The target is tRNA threonylcarbamoyladenosine biosynthesis protein TsaE.

Target sequence: MTMQWRLADEDRQVALGEALGRALAGQGSVYLEGELGAGKTTLTRGILRAHGHQGAVKSPTYTLVEPYELGEVRVHHFDLYRLGDPEELEFIGGRDLLGEAALCVIEWPERGRGWLPEPDVRVQLYLDEPGRVAVLHAGTDHGRRVLECLAAGMPAQDDHPASRHDGRGKDMAGKDEQDS

Starting minibinder sequence: ERRLSEADRRRIQETYRELREATREFLDRVDELTGDGELSEEDERELQRARREYIRQATHDFRRLRRLGSGSERASRAIERIIDNFEEFPEEPV

Predicted starting complex, target first:
């Protein structure tokens, strides 16, 4: 199941994060993919705001994880940008944090490949100046229910042909990073 | 290579938690002291005291992590990566 939203500005990015946070209702896993500056932390701020967090949200780039205790809800915000080896997650207690009845929001999940499980929801953020496009993929039955709930409250848009300008004929060095 | 015991892994995780909490407390203190835009002489002294306390705590935690992981080459490598990340974090100016 795949759905997408065009987000005209930062306020819309936060609004999508808030709606996604409400749909998750304090439990599940969300992987946030996108280039530096694509809005992963902005979306995370919305998710945290939906659970009552009012303060600043900074990505935990060097500590790898920041826990939030928000009433009865626990949120674990990960940033894996600086992760060198996925096994490092074992030593920071990542298995317990992912196994708890909690909400996990993970930036740069590709750095944890080989260790991280399949998420409930995968989010891909693309630049579409002055805004963004968010493409959401359900990875589990829970993720499908979350996307259905999200779309009921904030209707999704038709599939966006945002990334079609150079996908053909490129080989090795022509990875599809940052073109969108 | 021998794997660490569950008890040693748990002690490593606990030590990491202490380090993360100390780092958050220091960064929060930096934000408090620099948040009004101008550092008084007293604020500068307080910032230096907070930095010294953080360095003392972090150094203790780094030594403990290294000791706890020393029986496993894999654990030692992961721990050095974790420590390097803490030594590289930025300090926000006013």
């Amino acid at each position: 199941m795949t759905m997408q939203w065009r987000l005209a500005d930062e306020d819309r990015q936060v609004a999508l994060g808030e709606a996604l946070g409400r749909a998750l209702a304090g439990q599940g896993s969300v992987y946030l993919e996108g280039e530096l500056g694509a809005g992963k932390t902005t979306l995370t701020r919305g998710i945290l705001r939906a659970h009552g967090h009012q303060g600043a949200v900074k990505s935990p780039t060097y500590t790898l994880v920041e826990p939030y205790e928000l009433g009865e809800v626990r949120v674990h915000h990960f940033d894996l940008y600086r992760l060198g080896d996925p096994e490092e997650l074992e030593f920071i207690g990542g298995r317990d944090l992912l196994g708890e009845a909690a909400l996990c929001v993970i930036e740069w999940p590709e750095r944890g490949r080989g260790w991280l499980p399949e998420p409930d929801v995968r989010v891909q953020l693309y630049l579409d100046e002055p805004g963004r496009v968010a493409v959401l993929h359900a990875g589990t039955d829970h993720g499908r229910r979350v996307l259905e709930c999200l779309a009921a409250g904030m209707p999704a848009q038709d599939d966006h042909p945002a990334s079609r300008h150079d996908g053909r004929g490129k080989d090795m060095a022509g990875k599809d990073e940052q073109d969108s | 290579e021998r794997r660490l015991s569950e008890a040693d892994r748990r002690r490593i995780q606990e030590t990491y938690r202490e380090l993360r909490e100390a780092t958050r407390e220091f960064l929060d203190r930096v934000d408090e002291l620099t948040g009004d835009g101008e550092l008084s002489e007293e604020d500068e002294r307080e910032l230096q005291r907070a930095r010294r306390e953080y360095i003392r705590q972090a150094t203790h935690d780094f030594r403990r992590l290294r000791r706890l992981g020393s029986g496993s080459e894999r654990a030692s490598r992961a721990i050095e990566r974790i420590i390097d990340n803490f030594e590289e974090f930025p300090e926000e100016p006013v």

All structures and effects on binding described here come from computation, not experiment.

## Variant 1: A78V

The starting design is the first template. Its A78, in helix 3, rests against target E88 and F91. A78V is predicted to be neutral and is not retained. Valine keeps these contacts and reaches target E87, while binder I82 settles against target E88. The site appears to have room for a branched side chain but to gain little from it.

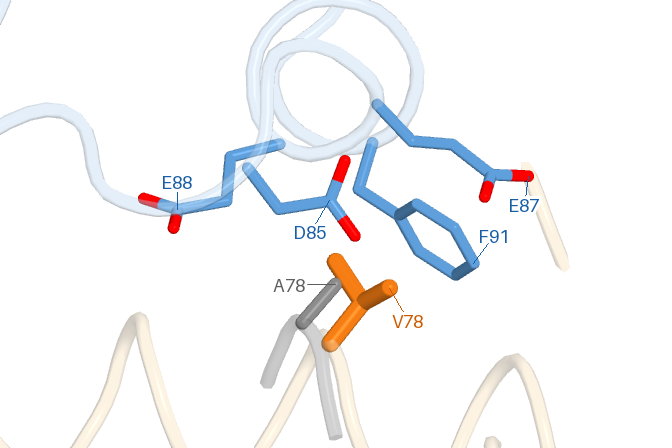
A78V near target D85, E87, E88 and F91, with the old side chain in gray, the new one in orange and target residues in blue. Dashes in these pictures mark polar contacts in a single prediction; the discussion ignores those that don't recur across predictions.

## Variant 2: A78K

A78K puts a long, cationic side chain in place of the same alanine beside target E88 and F91. The edit is predicted to be deleterious, and the template stands. Lysine forms salt bridges with target D85 and E87 and lies along E87, E88 and F91. These apparently favorable contacts do not explain the loss.

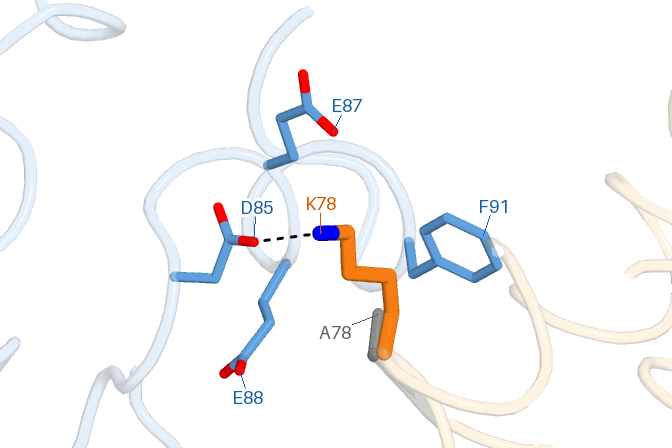
A78K with target D85, E87, E88 and F91.

## Variant 3: Q13E+F86R

Binder Q13, in helix 1, hydrogen-bonds to the backbone of target E90 and touches G93, while binder loop residue F86 contacts target T63. Together, the edits are predicted to be strongly damaging and are discarded. No reliable binding mode emerges. Glutamate cannot donate a side-chain hydrogen bond and brings negative charge to an acidic region, while arginine removes an aromatic surface. Either could be responsible.

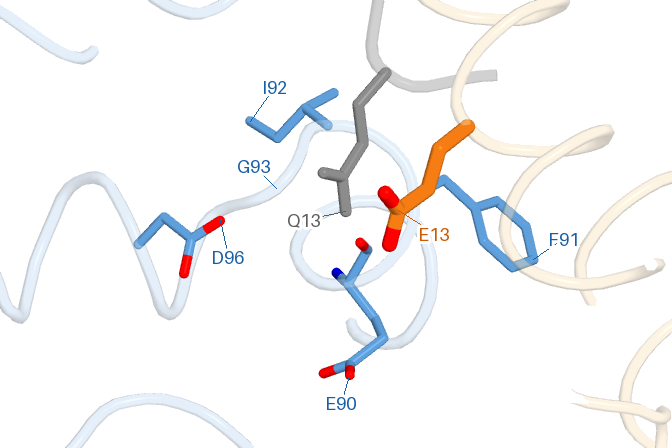
Q13E with target E90, F91, I92, G93 and D96.

## Variant 4: R24M+D31W+R74M

Binder R24 and D31, in helix 1, form salt bridges with target E66 and K58, respectively, and binder R74, in helix 3, pairs with target E87. Replacing all three is predicted to be deleterious, so the template is unchanged. M24 only grazes target E66, W31 lies against target A56 and K58, and M74 still touches target E87. Nonpolar contact seems a poor substitute for charge pairing, although the edits cannot be judged individually.

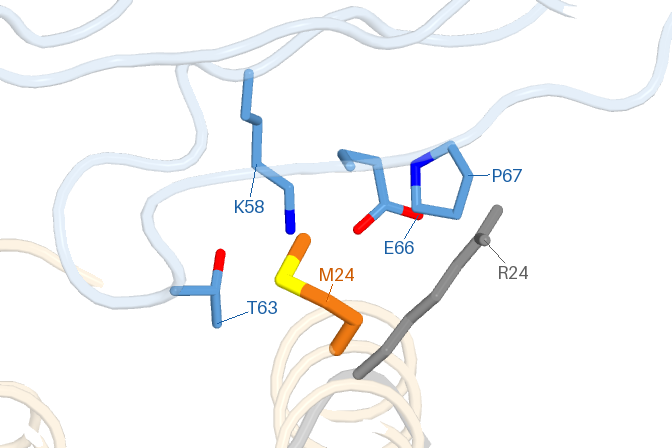
R24M with target K58, T63, E66 and P67.

## Variant 5: L4A+A75P+F89Y

Binder L4, in a loop, and A75, in helix 3, both touch target F91, and binder loop residue F89 meets target Y62. The combination is predicted to be severely damaging and is dropped. The binder can no longer be placed with confidence. Proline may distort helix 3 and alanine may leave target F91 less covered, but an effect of the tyrosine cannot be excluded.

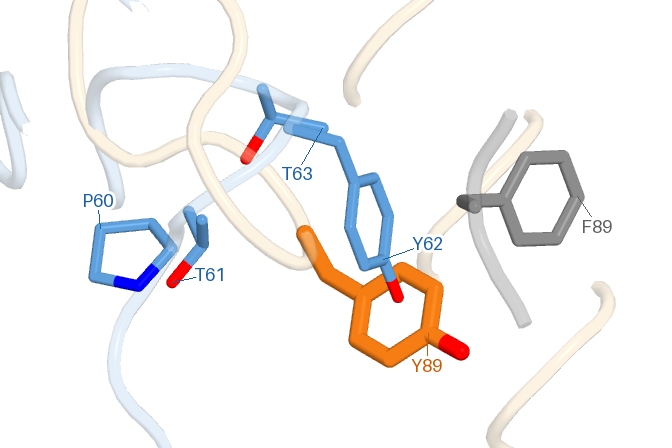
F89Y, with the variant superimposed on the template's pose, beside target P60, T61, Y62 and T63.

## Variant 6: A78K+E88D

Binder A78 contacts target E88 and F91, and the binder's own E88, in a loop, forms a salt bridge with target R82. This pair of edits is predicted to be deleterious and is not kept. K78 again pairs with target D85 and E87, and D88 preserves the bridge to R82. Binder I82 gains contact with target F91, and binder N85 with target R82. Shortening the acid does not rescue the lysine variant, and the contacts do not show why.

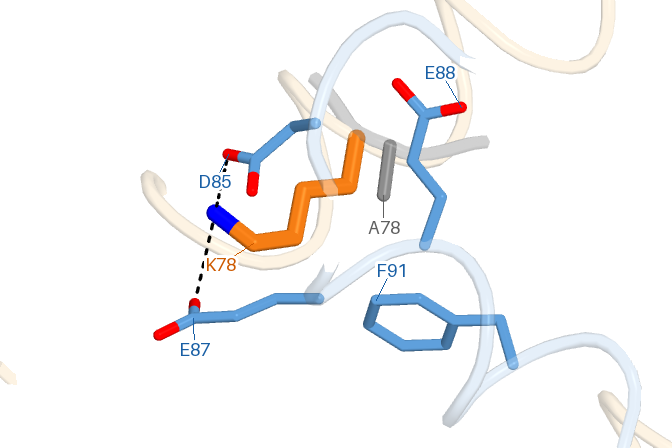
A78K, in the variant also carrying E88D, with target D85, E87, E88 and F91.

## Variant 7: E88R

E88R reverses the charge of the binder residue paired with target R82. It is predicted to be tolerated, without an advantage that would change the template. The new arginine sits near the like charge of target R82, while binder Y16, I82 and N85 gain contacts with target V65, E88 and R82, respectively. The original salt bridge may contribute little, or these contacts may offset its loss.

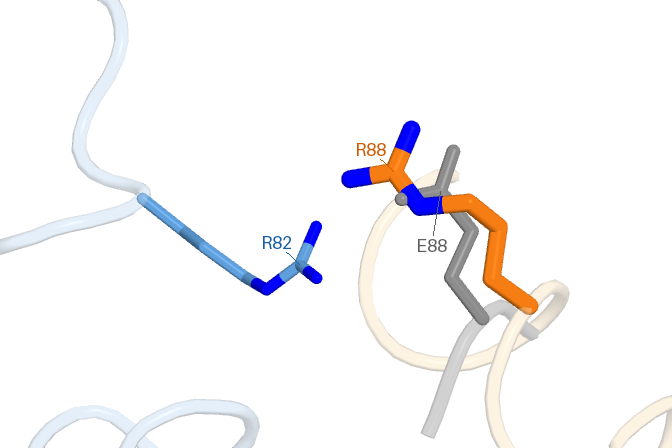
E88R with target R82.

## Variant 8: A78G+I82T

In helix 3, binder A78 touches target E88 and F91, while I82 makes only glancing contact with target E88, F91 and I92. The variant is predicted to be strongly deleterious and is set aside. Its placement on the target is uncertain. Both edits reduce nonpolar surface and favor a helix less, which plausibly weakens the face presented to target F91.

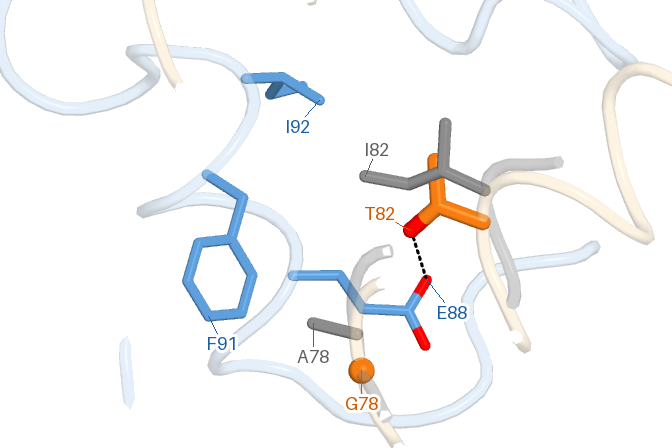
A78G and I82T with target E88, F91 and I92.

## Variant 9: R20K

Binder R20, in helix 1, lies across target T63, V65 and P67. Although it conserves charge, R20K is predicted to be severely damaging and is not adopted. No dependable pose is obtained. Positive charge alone is thus insufficient, and the fit probably depends on arginine's reach and flat guanidinium group.

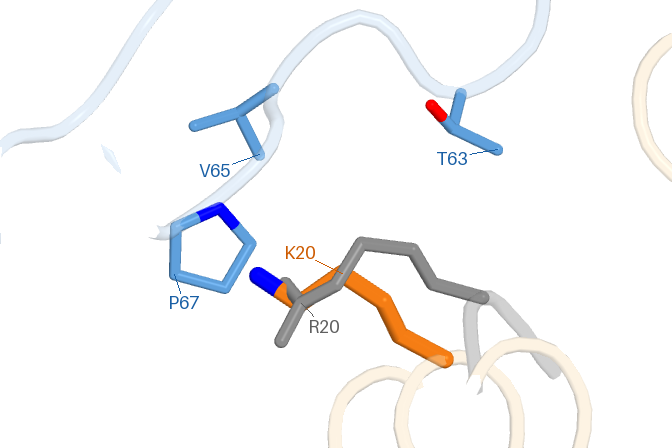
R20K with target T63, V65 and P67.

## Variant 10: L27N+I82L

Binder L27, in helix 1, has no stable target contact, and binder I82 only brushes target E88, F91 and I92. The variant is predicted to be advantageous and becomes the template. L82 sits against target E88 and I92, whereas N27 stays out of contact. Binder I79 now reaches target F91, R9 pairs with target E87, and R74 switches from target E87 to D85. Leucine's shape may seat helix 3 better, although an indirect contribution from N27 remains possible.

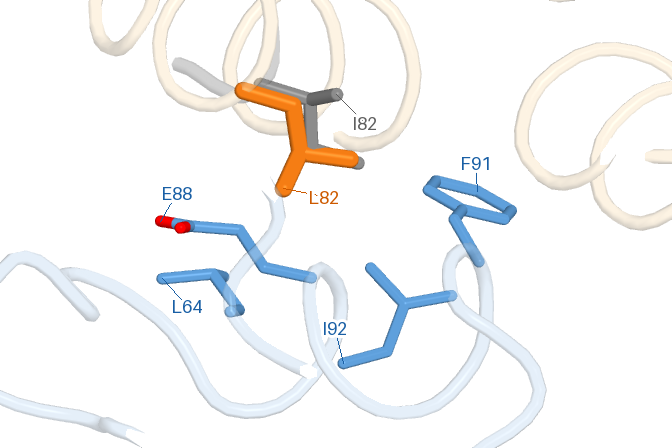
I82L with target L64, E88, F91 and I92.

## Variant 11: A78K+D84A+E88D

In the new template, binder A78 touches target E87 and F91, D84 in helix 3 has no stable target contact, and binder E88 skims target Y62 and R82. The three edits together are predicted to be beneficial, and all are carried forward.

K78 bridges to target D85 and E87 and lies along E87, E88 and F91, while binder R9 and R74 lose their bridges to those acids. A84 and D88 make little or no target contact. The lysine has the same partners as in variants 2 and 6, so its contacts do not explain the reversal. The difference may lie in the L27N+I82L background or in D84A, which removes an acid and could stabilize the helix.

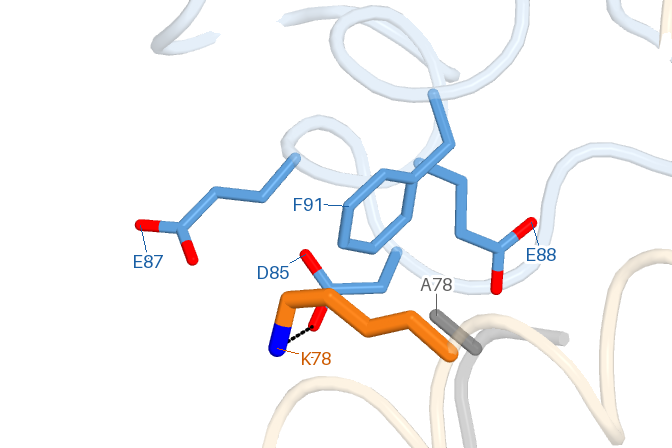
A78K, in the variant also carrying D84A and E88D, with target D85, E87, E88 and F91.

## Variant 12: R3E

Binder R3 lies in the N-terminal loop and has no persistent target contact. Reversing its charge is predicted to be neutral, and the edit is not retained. E3 also stays clear of the target, which probably accounts for the lack of effect.

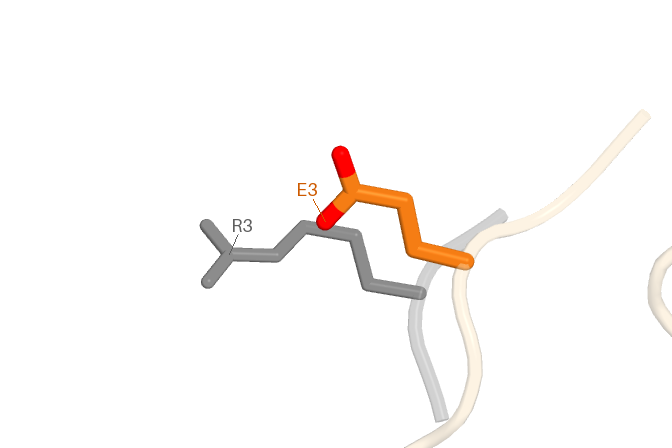
R3E, with no target residue near enough to be drawn.

## Variant 13: Q13R+R20T

Binder Q13 hydrogen-bonds to the backbone of target E90 and touches F91 and G93, while binder R20 spans target T63, V65 and P67. The double edit is predicted to be strongly deleterious, leaving the template in place. R13 keeps the G93 contact and pairs with target D96 but loses the hydrogen bond, and T20 reaches only T63. Binder R24 gains contact with target Y68, and L4 leaves target F91. Shortening residue 20 is a plausible cause given variant 9, though Q13R may also contribute.

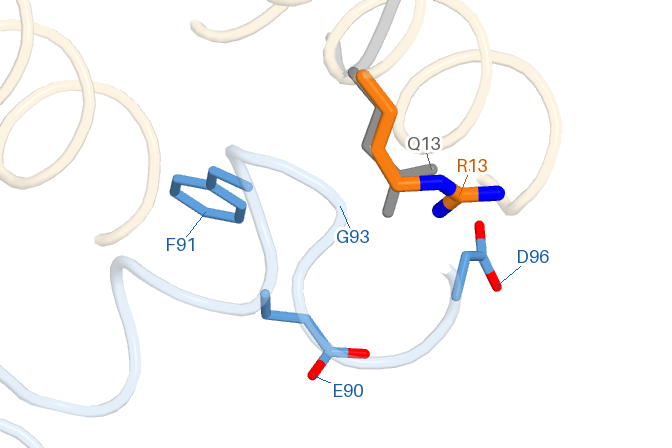
Q13R with target E90, F91, G93 and D96.

## Variant 14: R9L

Binder R9, in helix 1, has no lasting target contact in the current template. R9L is predicted to be beneficial and joins the template. Leucine rests against target E90 and F91. As a lone edit it accounts for the gain, probably by extending the nonpolar cover around the F91 ring.

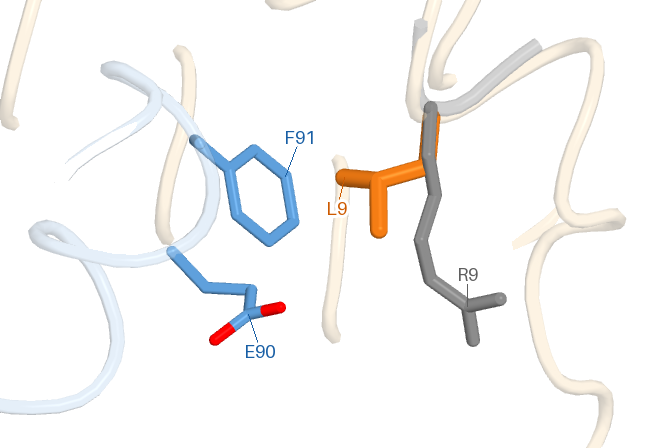
R9L with target E90 and F91.

## Variant 15: Y16F+N85E+E87A

Binder Y16, in helix 1, hydrogen-bonds to the backbone of target T63 and contacts T63 and I92. Binder N85, in helix 3, touches target Y62 and R82, and binder loop residue E87 pairs with R82. This variant is predicted to be severely damaging and is not kept.

F16 retains only the I92 contact, and A87 disengages. E85 takes over the bridge to target R82 but leaves Y62. Binder R20 and R81 gain hydrogen bonds to the backbone of target I92 and R82, respectively, while R20 loses target P67 and L9 loses target E90. Removing the tyrosine hydroxyl may let helix 1 shift, but that edit is not isolated.

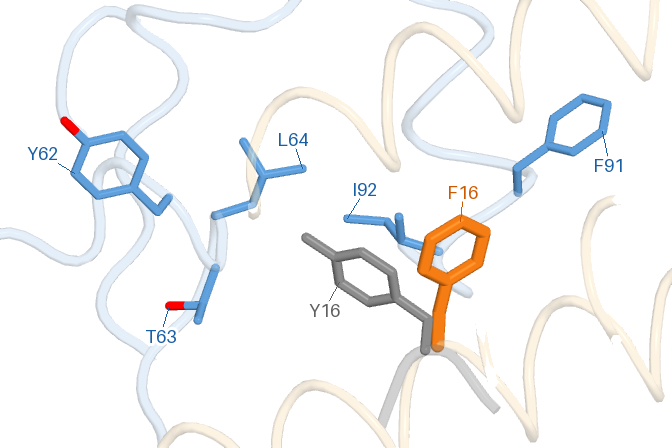
Y16F with target Y62, T63, L64, F91 and I92.

## Variant 16: R20M+R81M+L82M

Binder R20 covers target T63, V65 and P67. In helix 3, binder R81 forms a salt bridge with target E88, and L82 contacts target E88 and I92. Methionine at all three sites is predicted to be strongly deleterious, and the template stands. No trustworthy complex is modelled. Losing R20 could suffice, as variant 9 suggests, although the edits also remove a charge pair and reshape residue 82.

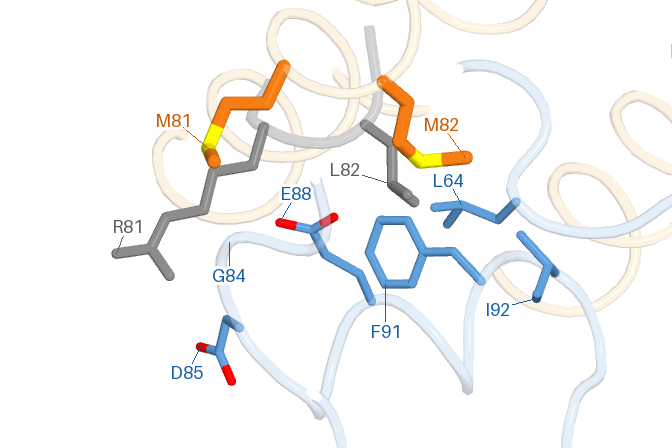
L82M and R81M with target L64, G84, D85, E88, F91 and I92.

## Final design and target preferences

The best design is variant 14, which carries R9L+L27N+A78K+I82L+D84A+E88D. Its interface is modelled with confidence, and it is predicted to bind far better than the starting design.

Final sequence: ERRLSEADLRRIQETYRELREATREFNDRVDELTGDGELSEEDERELQRARREYIRQATHDFRRLRRLGSGSERASRKIERLIANFEDFPEEPV

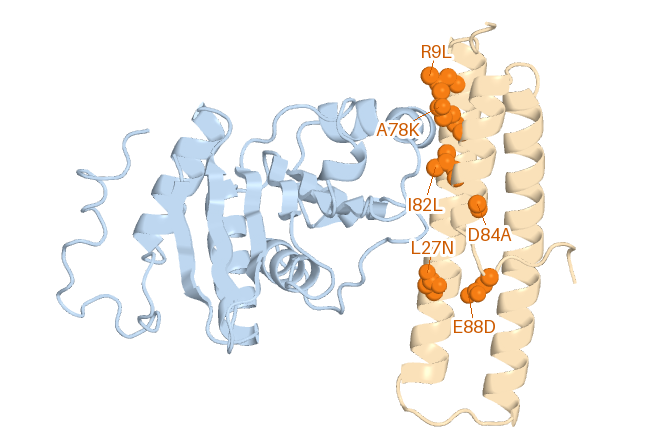
The final complex, with the target in pale blue, the binder in pale orange and side chains that differ from the start as orange spheres.

The predictions favor nonpolar cover for target F91 and I92. Binder L4, L9, I12, A75 and I79 surround F91, and Y16 and L82 meet I92. Of these, only leucine at position 9 is supported by a lone edit. Along helix 1, the predictions favor arginine at position 20 across target T63, V65 and P67. They also favor keeping Q13 and Y16, which hydrogen-bond to the target backbone, although these are altered only alongside other edits.

Complementary charges complete the modelled interface. Binder R74, K78 and R81 meet target E87, D85 and E88, and binder R10 and R24 meet target D96 and E66. Binder D31 and E87 pair with target K58 and R82. Extra salt bridges do not guarantee a predicted gain, since K78 is favored only in the company of L27N, I82L, D84A and E88D. Binder positions 3 and 88 tolerate charge reversal. The predictions argue against replacing R20, even with lysine, and against combinations that trade salt bridges for nonpolar contacts, remove backbone hydrogen bonds, or put proline or glycine into helix 3.